# Recognition of a GntR-family regulator by a nanobody

The surface covered by this nanobody was a largely hydrophobic patch on a GntR-family transcriptional regulator from Bacillota. It was formed by the target's N-terminal segment, parts of two helices and the loop between them. All structures and binding outcomes described here were computed, and none was measured.

Target sequence: MLFIDYHSRVPIYEQIKEQVIMLINTGVFKPGDRLPSIRNLSNELNINVNTIKRAFSELEHDGITFSAQGRGVFVSENPIGNKKVKSSALEGAKSILSSCKAKGVSKDEVVSLIDDIYSEDNSND

Starting nanobody: QLQLVESGGGLVQAGGSMRLSCAASRNVPIAAMGWHRQAPGKQRELVAKIVMGMTDYADSVKGRFTISRDNTKNTVYLQMNSLKVEDTAVYYCAAVLSRTGRTYWGQGTQVTVSS

In silico complex, binder last:
Amino acid sequence: MLFIDYHSRVPIYEQIKEQVIMLINTGVFKPGDRLPSIRNLSNELNINVNTIKRAFSELEHDGITFSAQGRGVFVSENPIGNKKVKSSALEGAKSILSSCKAKGVSKDEVVSLIDDIYSEDNSND
Amino acid sequence: QLQLVESGGGLVQAGGSMRLSCAASRNVPIAAMGWHRQAPGKQRELVAKIVMGMTDYADSVKGRFTISRDNTKNTVYLQMNSLKVEDTAVYYCAAVLSRTGRTYWGQGTQVTVSS
């Protein structure tokens, strides 16, 4: 089941998008796999239907999923969606790093953090 | 660390049934759970998965195997019916953490189908 952090400043619809994208990037969701219905996901997560609908709409707009009338929402096979996902992730990182800079975090401190993050990939728990 | 404990394997005659269980050691959000199998001398292959409540099966087991999940216990089950000698393998449970997308594996349980 998806993890929703109600204490995060990240809007719930964005958290849903990010976790779907993560499941696709890890290979757990494969191209052509069907996503759960908006109603079922809303019931399982106890989250407003309109929030789920927004998340699914944005995934489709970004080319990550597609709708087949009467059959549901499916994971796309489109490589352009992968480029959009990477580009969107980098823009998000830029926004956060700009905030860090504005709060007095130095470039050296950011680079050190980046080194730490990328050194954890093989042993992340 | 997340640990996965499989149970329910053993010896069964062809045409018989068996149910496997797999429980996660911690109560953490898990986005996906599933079963893979590895026959001697072969590569590990997906048998069945449940991702955000959506099930999927390998073609070789469709209609014979059913995956289900108890969300309150972070436990996944595999009901195996109409077993064939070709189903003989070590069956591994897998779970994907919701927060990180990292996959954890169980140690495996042997299923042997005799003719």

In the binder's CDR2, M52 lay among target L2, V20, L23, F29, P36 and L41, flanked by binder V51 and M54. Binder K49 formed a salt bridge with target D33 and a hydrogen bond to the backbone of target V28. Binder I30 in CDR1 and S98 in CDR3 both hydrogen-bonded to the backbone of target M1.

Each design was made from, and compared with, the best one so far, called the reference. All substitutions were in the binder.

## 1. M54Y, L97W and R102L

Together, M54Y in CDR2 and L97W and R102L in CDR3 were expected to reduce affinity. The pose shifted: M54 had covered target R34, L35 and P36, whereas tyrosine lay against target D33 and R34. W97 found no lasting partner, and position 102 moved from target N124 to I117. Leaving the nonpolar part of the target loop may have hurt, but the individual effects were not separable.

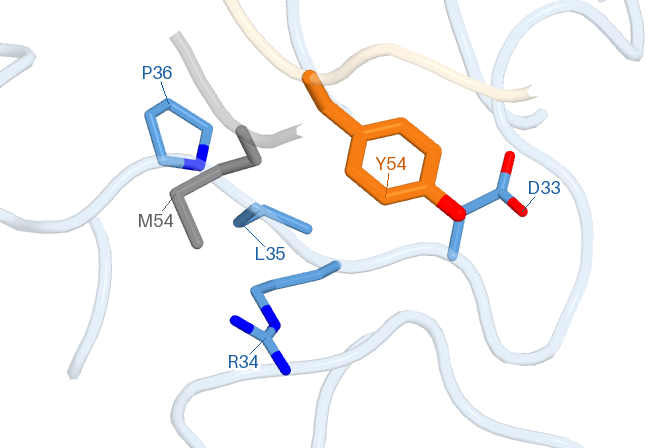
M54Y beside target D33, R34, L35 and P36, with the old side chain gray, the new one orange and target residues blue. Here and below, any dashes link polar atoms that lie close in one sampled model; the text goes by what most predictions agree on, which may be fewer bonds.

## 2. G101Q

G101Q in CDR3 made binding less likely, by the model. Glycine had only grazed target M22 and T26, and glutamine rested against both, so the contacts did not explain the decline. Glycine permits backbone shapes that other residues resist, and the loop may have needed one.

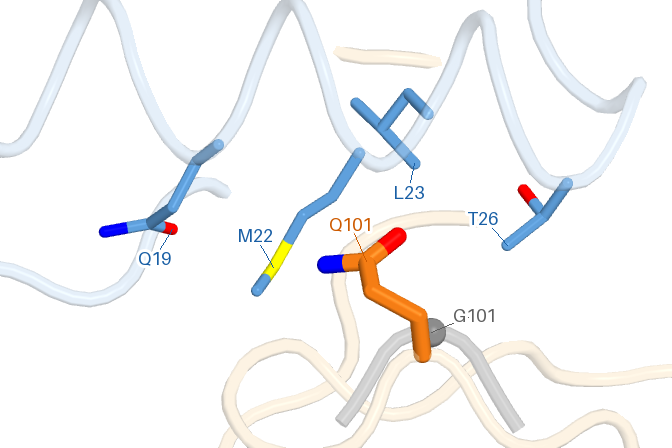
G101Q with target Q19, M22, L23 and T26.

## 3. V51L

The conservative CDR2 substitution V51L was expected to reduce affinity. Valine had touched target V28 and F29, while leucine kept only F29. Next door, binder M52 lost target V20 and L23, suggesting that one extra carbon could unseat the neighboring methionine.

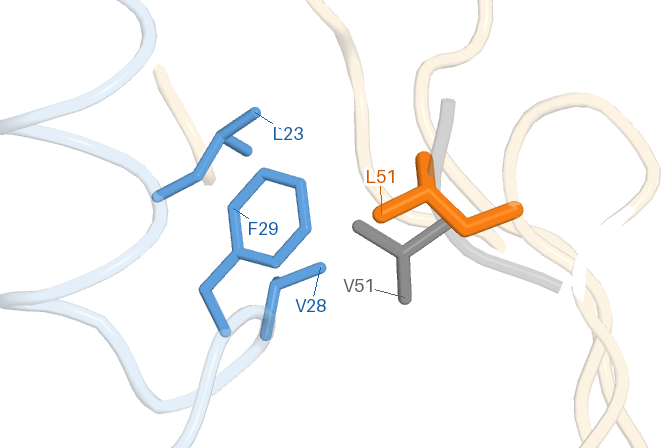
V51L near target L23, V28 and F29.

## 4. A31L

With A31L in CDR1, the nanobody was less likely to bind, by the model. Alanine had rested on target L23. Leucine also reached target L2, Q19 and M22 and made a backbone hydrogen bond with target M1, while binder V51 gained target L23. These added contacts brought no net benefit, perhaps because the larger residue crowded a close approach to the helix.

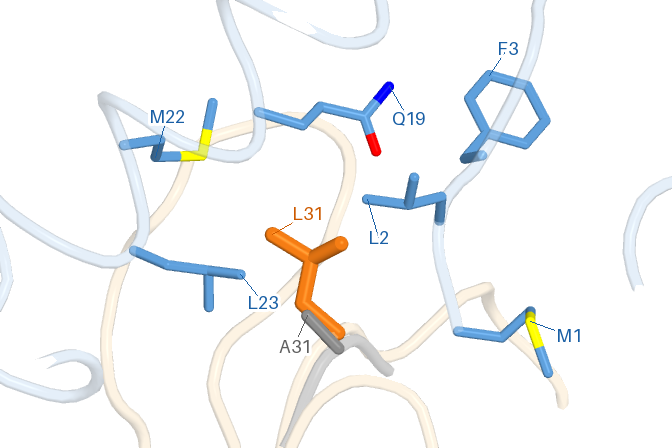
A31L among target M1, L2, F3, Q19, M22 and L23.

## 5. M33W

M33W in CDR1 was expected to enhance affinity, and this design replaced the starting nanobody as the reference. Neither methionine nor tryptophan touched the target consistently, although a salt bridge appeared between binder R69 and target E44. The benefit was presumably indirect: the large ring may have supported the binding loops from within the nanobody.

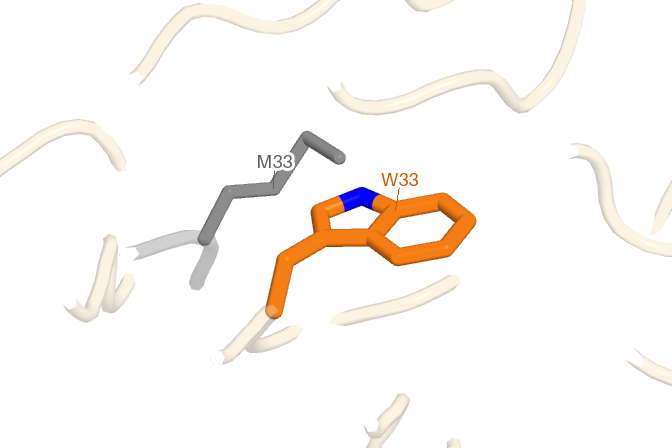
M33W, with no target residue near enough to be drawn.

## 6. P29E, V96T and R99L

Combining P29E in CDR1 with V96T and R99L in CDR3 made binding more likely, by the model, and all three were carried forward. Position 29 stayed on target F3, and position 96 on target V28. R99 had lacked a stable partner, but leucine joined in covering target F3. An aliphatic side chain suits an aromatic ring, making this a plausible contribution, though it was not tested alone.

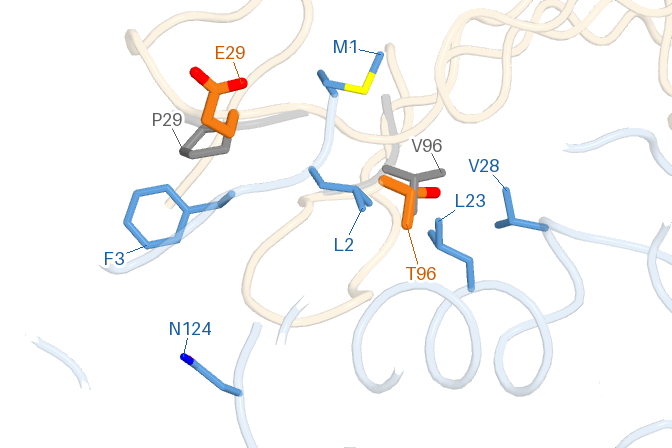
P29E and V96T with target residues including F3, L23 and V28.

## 7. D56L, S98N and R102S

A large reduction in affinity was expected from D56L in CDR2 with S98N and R102S in CDR3. The pose shifted, L56 removed a negative charge near target D33, and S102 hydrogen-bonded to target E120. However, N98 kept only target F3, giving up serine's contact with target L2 and its hydrogen bond to target M1. Binder A31 also left target L23, and binder L99 left target F3. These losses may have outweighed any relief of charge repulsion.

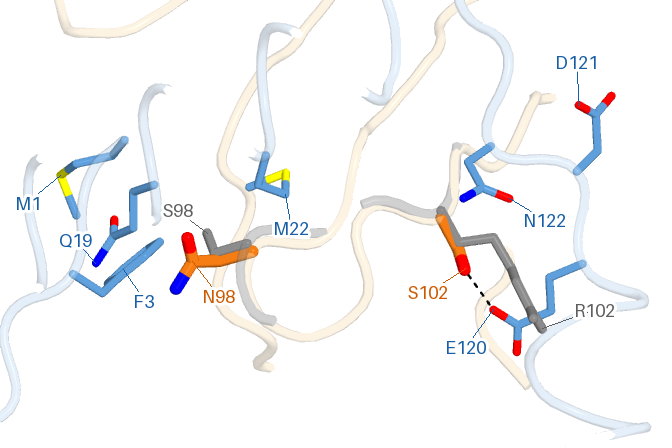
S98N and R102S, with the old binder laid onto the new pose, near target residues including M1, F3 and E120.

## 8. L97S and S98A

The CDR3 pair L97S and S98A was expected to enhance affinity and entered the reference. Position 97 only brushed target M22, before and after. Position 98 gave up its hydrogen bond to target M1 and moved from target L2 and F3 to Q19 and L23. Binder L99 gained target Q19, and binder A32 took over from V51 against target V28. A small nonpolar residue may have let CDR3 settle on the helix, although L97S could also have contributed.

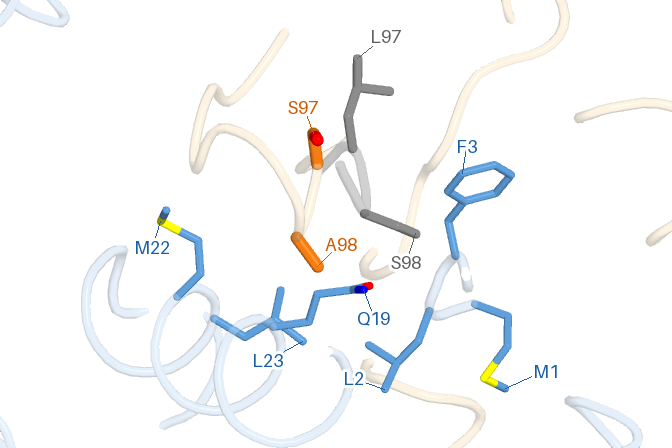
S98A and L97S with target M1, L2, F3, Q19, M22 and L23.

## 9. A31H

By the model, A31H left the nanobody far less likely to bind. Alanine had touched target M1 and L23; histidine lay against target L2, F3 and L23 and hydrogen-bonded to target Q19. Meanwhile, binder I30 lost its backbone hydrogen bond with target M1, and binder A32 and L99 lost target V28 and F3, respectively. As with leucine, the site seemed to have little room for bulk.

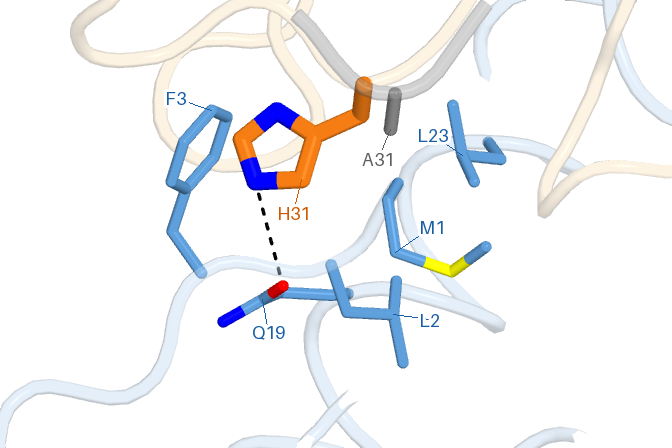
A31H amid target M1, L2, F3, Q19 and L23.

## 10. M52L and M54S

M52L and M54S in CDR2 were expected to reduce affinity greatly. L52 retained target L2, L23, F29 and P36 but no longer reached V20 or L41. S54 exchanged packing along target R34, L35 and P36 for a hydrogen bond to the R34 backbone. Long, flexible methionines probably fitted these surfaces better than shorter residues, though the cost could not be assigned to either position.

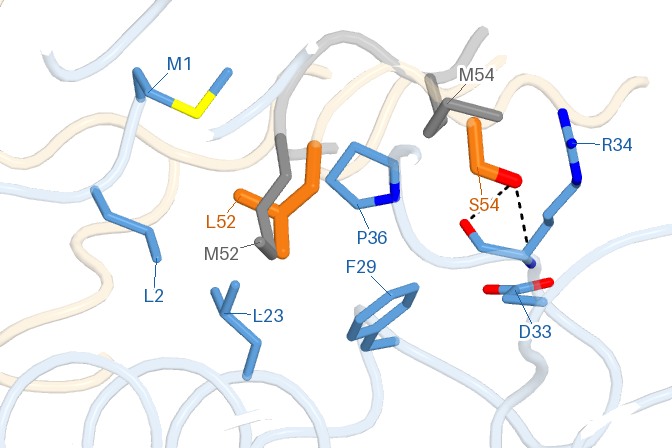
M52L and M54S with target residues including L2, L23, F29, R34 and P36.

## 11. K49E, S97M and T100A

The design carrying K49E in CDR2 and S97M and T100A in CDR3 was much less likely to bind, by the model. It could not be placed reliably on the target, so its contacts were unknown. S97 and T100 had merely skimmed target M22, whereas K49 had engaged target D33 and the V28 backbone. Charge reversal was the likeliest cause, since glutamate would repel the aspartate, but it was not isolated.

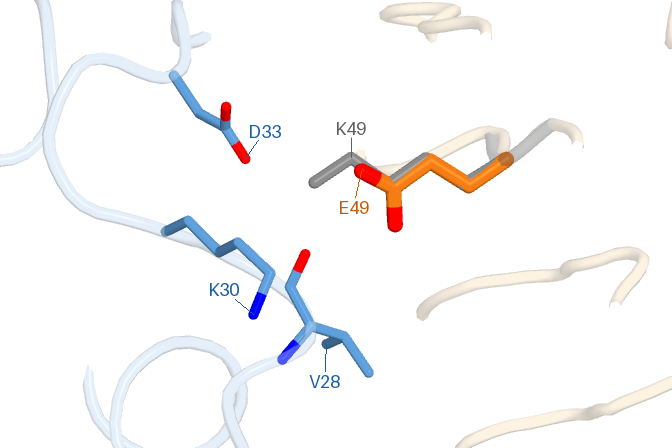
K49E, with the variant laid onto the earlier design's pose, beside target V28, K30 and D33.

## 12. V51W

V51W alone was expected to reduce affinity sharply. Valine had touched only target F29 in the reference, while tryptophan spread over target L23, F29, L35 and P36. Binder M52 lost target V20, L23 and F29. The ring apparently competed for the methionine's site, a stronger form of the disturbance seen with V51L.

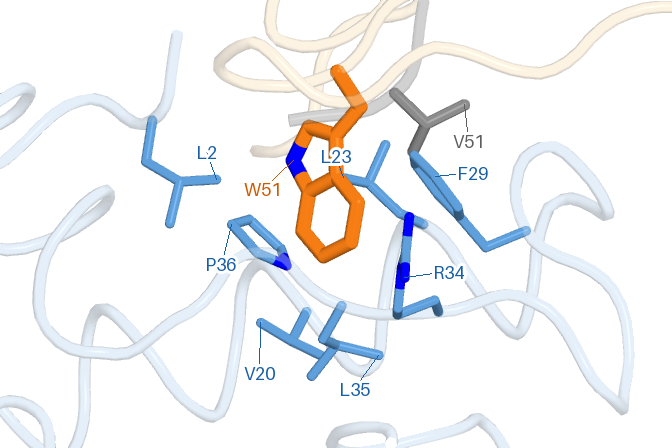
V51W with target residues including V20, L23, F29, L35 and P36.

## 13. E29P and T96V

Restoring two starting residues, through E29P and T96V, made binding far less likely, by the model. Proline still met target F3, while valine kept target V28 but lost T26. Binder A31, M54 and A98 parted from target L23, R34 and Q19, respectively. Thus E29, T96 or both appeared to help position the wider interface, although their own contacts had changed little in design 6.

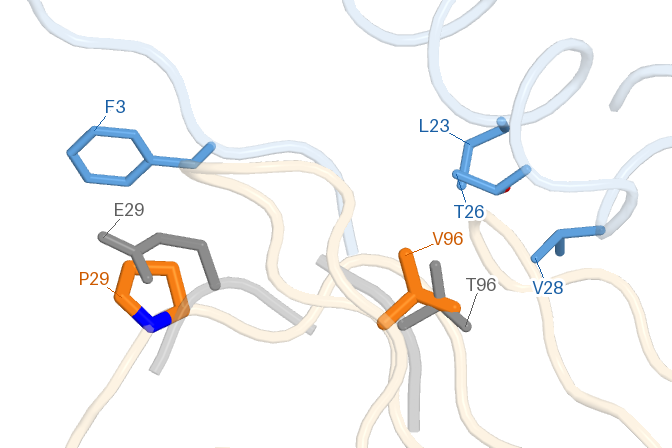
T96V and E29P near target F3, L23, T26 and V28.

## 14. A98M, L99Y and G101P

A steep reduction in affinity was expected when CDR3 received A98M, L99Y and G101P. M98 kept target Q19 and gained F3 and M22, but left L23. Y99 only grazed target F3, where leucine had covered both F3 and Q19, and P101 leaned on target M22. Binder I30 lost its hydrogen bond with target M1, and binder A31 lost target L23. A bulkier, stiffer CDR3 may have displaced CDR1.

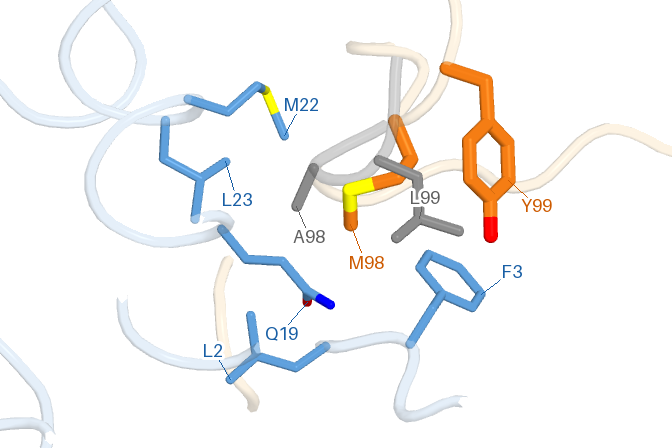
A98M and L99Y with target L2, F3, Q19, M22 and L23.

## 15. V51M, M54L and T100L

By the model, V51M, M54L and T100L together made the nanobody much less likely to bind. M51 touched target V28 as well as F29, L54 lost target R34, and L100 made no persistent contact. Binder M52 again lost target V20, as with the other enlargements at position 51. That pattern implicated V51M without excluding the other substitutions.

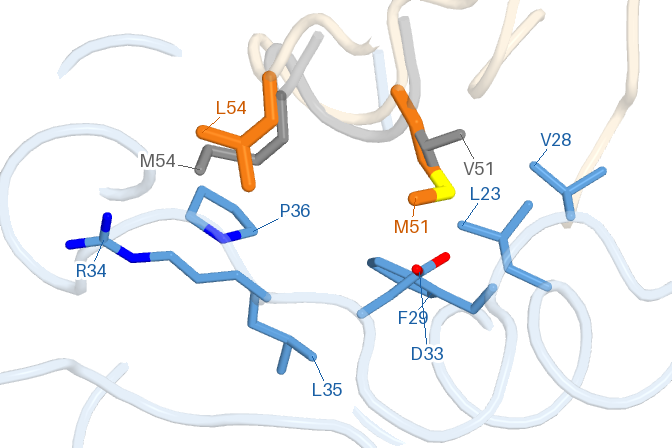
M54L and V51M beside target residues including V28, F29, R34, L35 and P36.

## 16. E29D, I30L and T96I

E29D, I30L and T96I were jointly expected to reduce affinity. The shorter D29 scarcely reached target F3, on which glutamate had rested. L30 preserved the backbone hydrogen bond with target M1, and I96 still touched target T26 and V28. Lost reach at position 29 was one possible cause, and loss of the threonine hydroxyl another.

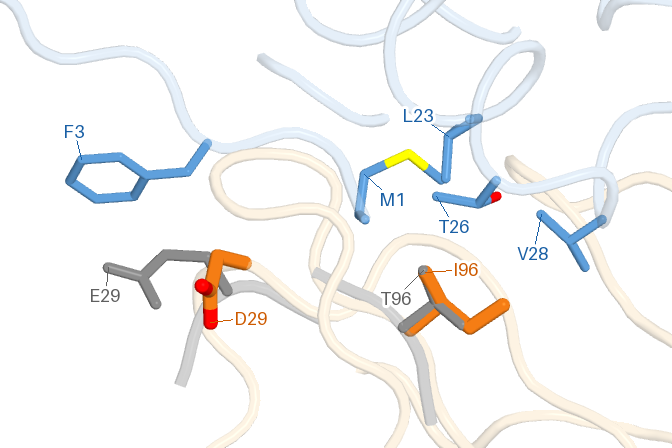
T96I and E29D with target M1, F3, L23, T26 and V28.

## 17. G101E

Binding became far less likely with G101E, by the model. Glutamate lay against target M22, which glycine had only brushed. Binder V51 gained target L23 and V28, but binder A31 lost target L23 and binder M54 lost target R34. As with glutamine and proline, replacing glycine may have constrained CDR3, here with effects across the interface.

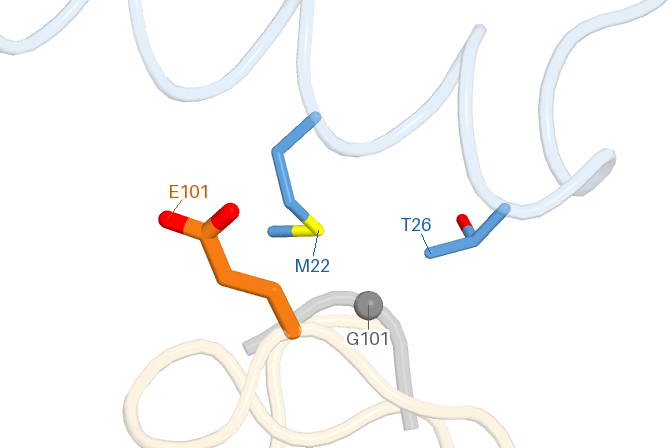
G101E next to target M22 and T26.

## What the target wanted from a binder

Design 8 was the best overall and was far more likely to bind than the starting nanobody, by the model. It carried P29E, M33W, V96T, L97S, S98A and R99L, and its interface was predicted with confidence.

Final nanobody: QLQLVESGGGLVQAGGSMRLSCAASRNVEIAAWGWHRQAPGKQRELVAKIVMGMTDYADSVKGRFTISRDNTKNTVYLQMNSLKVEDTAVYYCAATSALTGRTYWGQGTQVTVSS

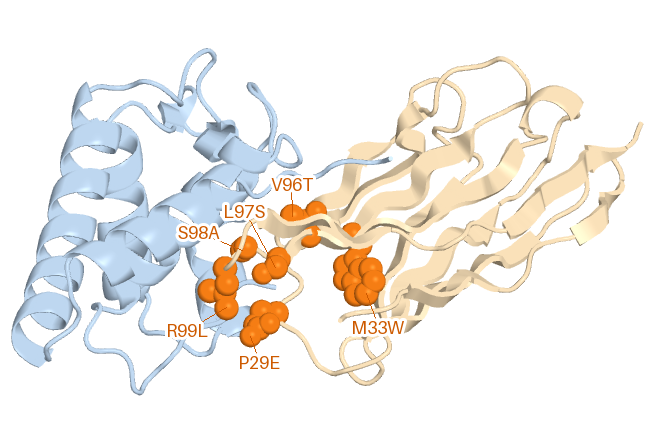
The final complex, with the target pale blue, the binder pale orange and side chains that differ from the start as orange spheres.

The predictions favored a CDR2 built around a long, flexible hydrophobic residue, M52, reaching target V20 and L41. Beside it they favored a compact V51, a second methionine at 54 along target R34 to P36, and a positive K49 opposite target D33.

In CDR1, the preferred arrangement had an E29 long enough to meet target F3, the I30 backbone bonded to target M1, a small A31 on target L23, and W33 away from direct contact. In CDR3, it had T96 on target T26 and V28, a small A98 against target Q19 and L23, an aliphatic L99 on target F3, and glycine at 101. Only the preferences at binder positions 31, 33, 51 and 101 rested on single substitutions; the others were inferred from combinations and contacts.

The predictions disfavored enlarging binder positions 31, 51 or 101, as well as combinations that shortened the CDR2 methionines or reversed the charge at 49. Larger side chains often gained contacts while their neighbors lost them, so the modelled interface favored residues that fitted together over those that individually touched the most target surface.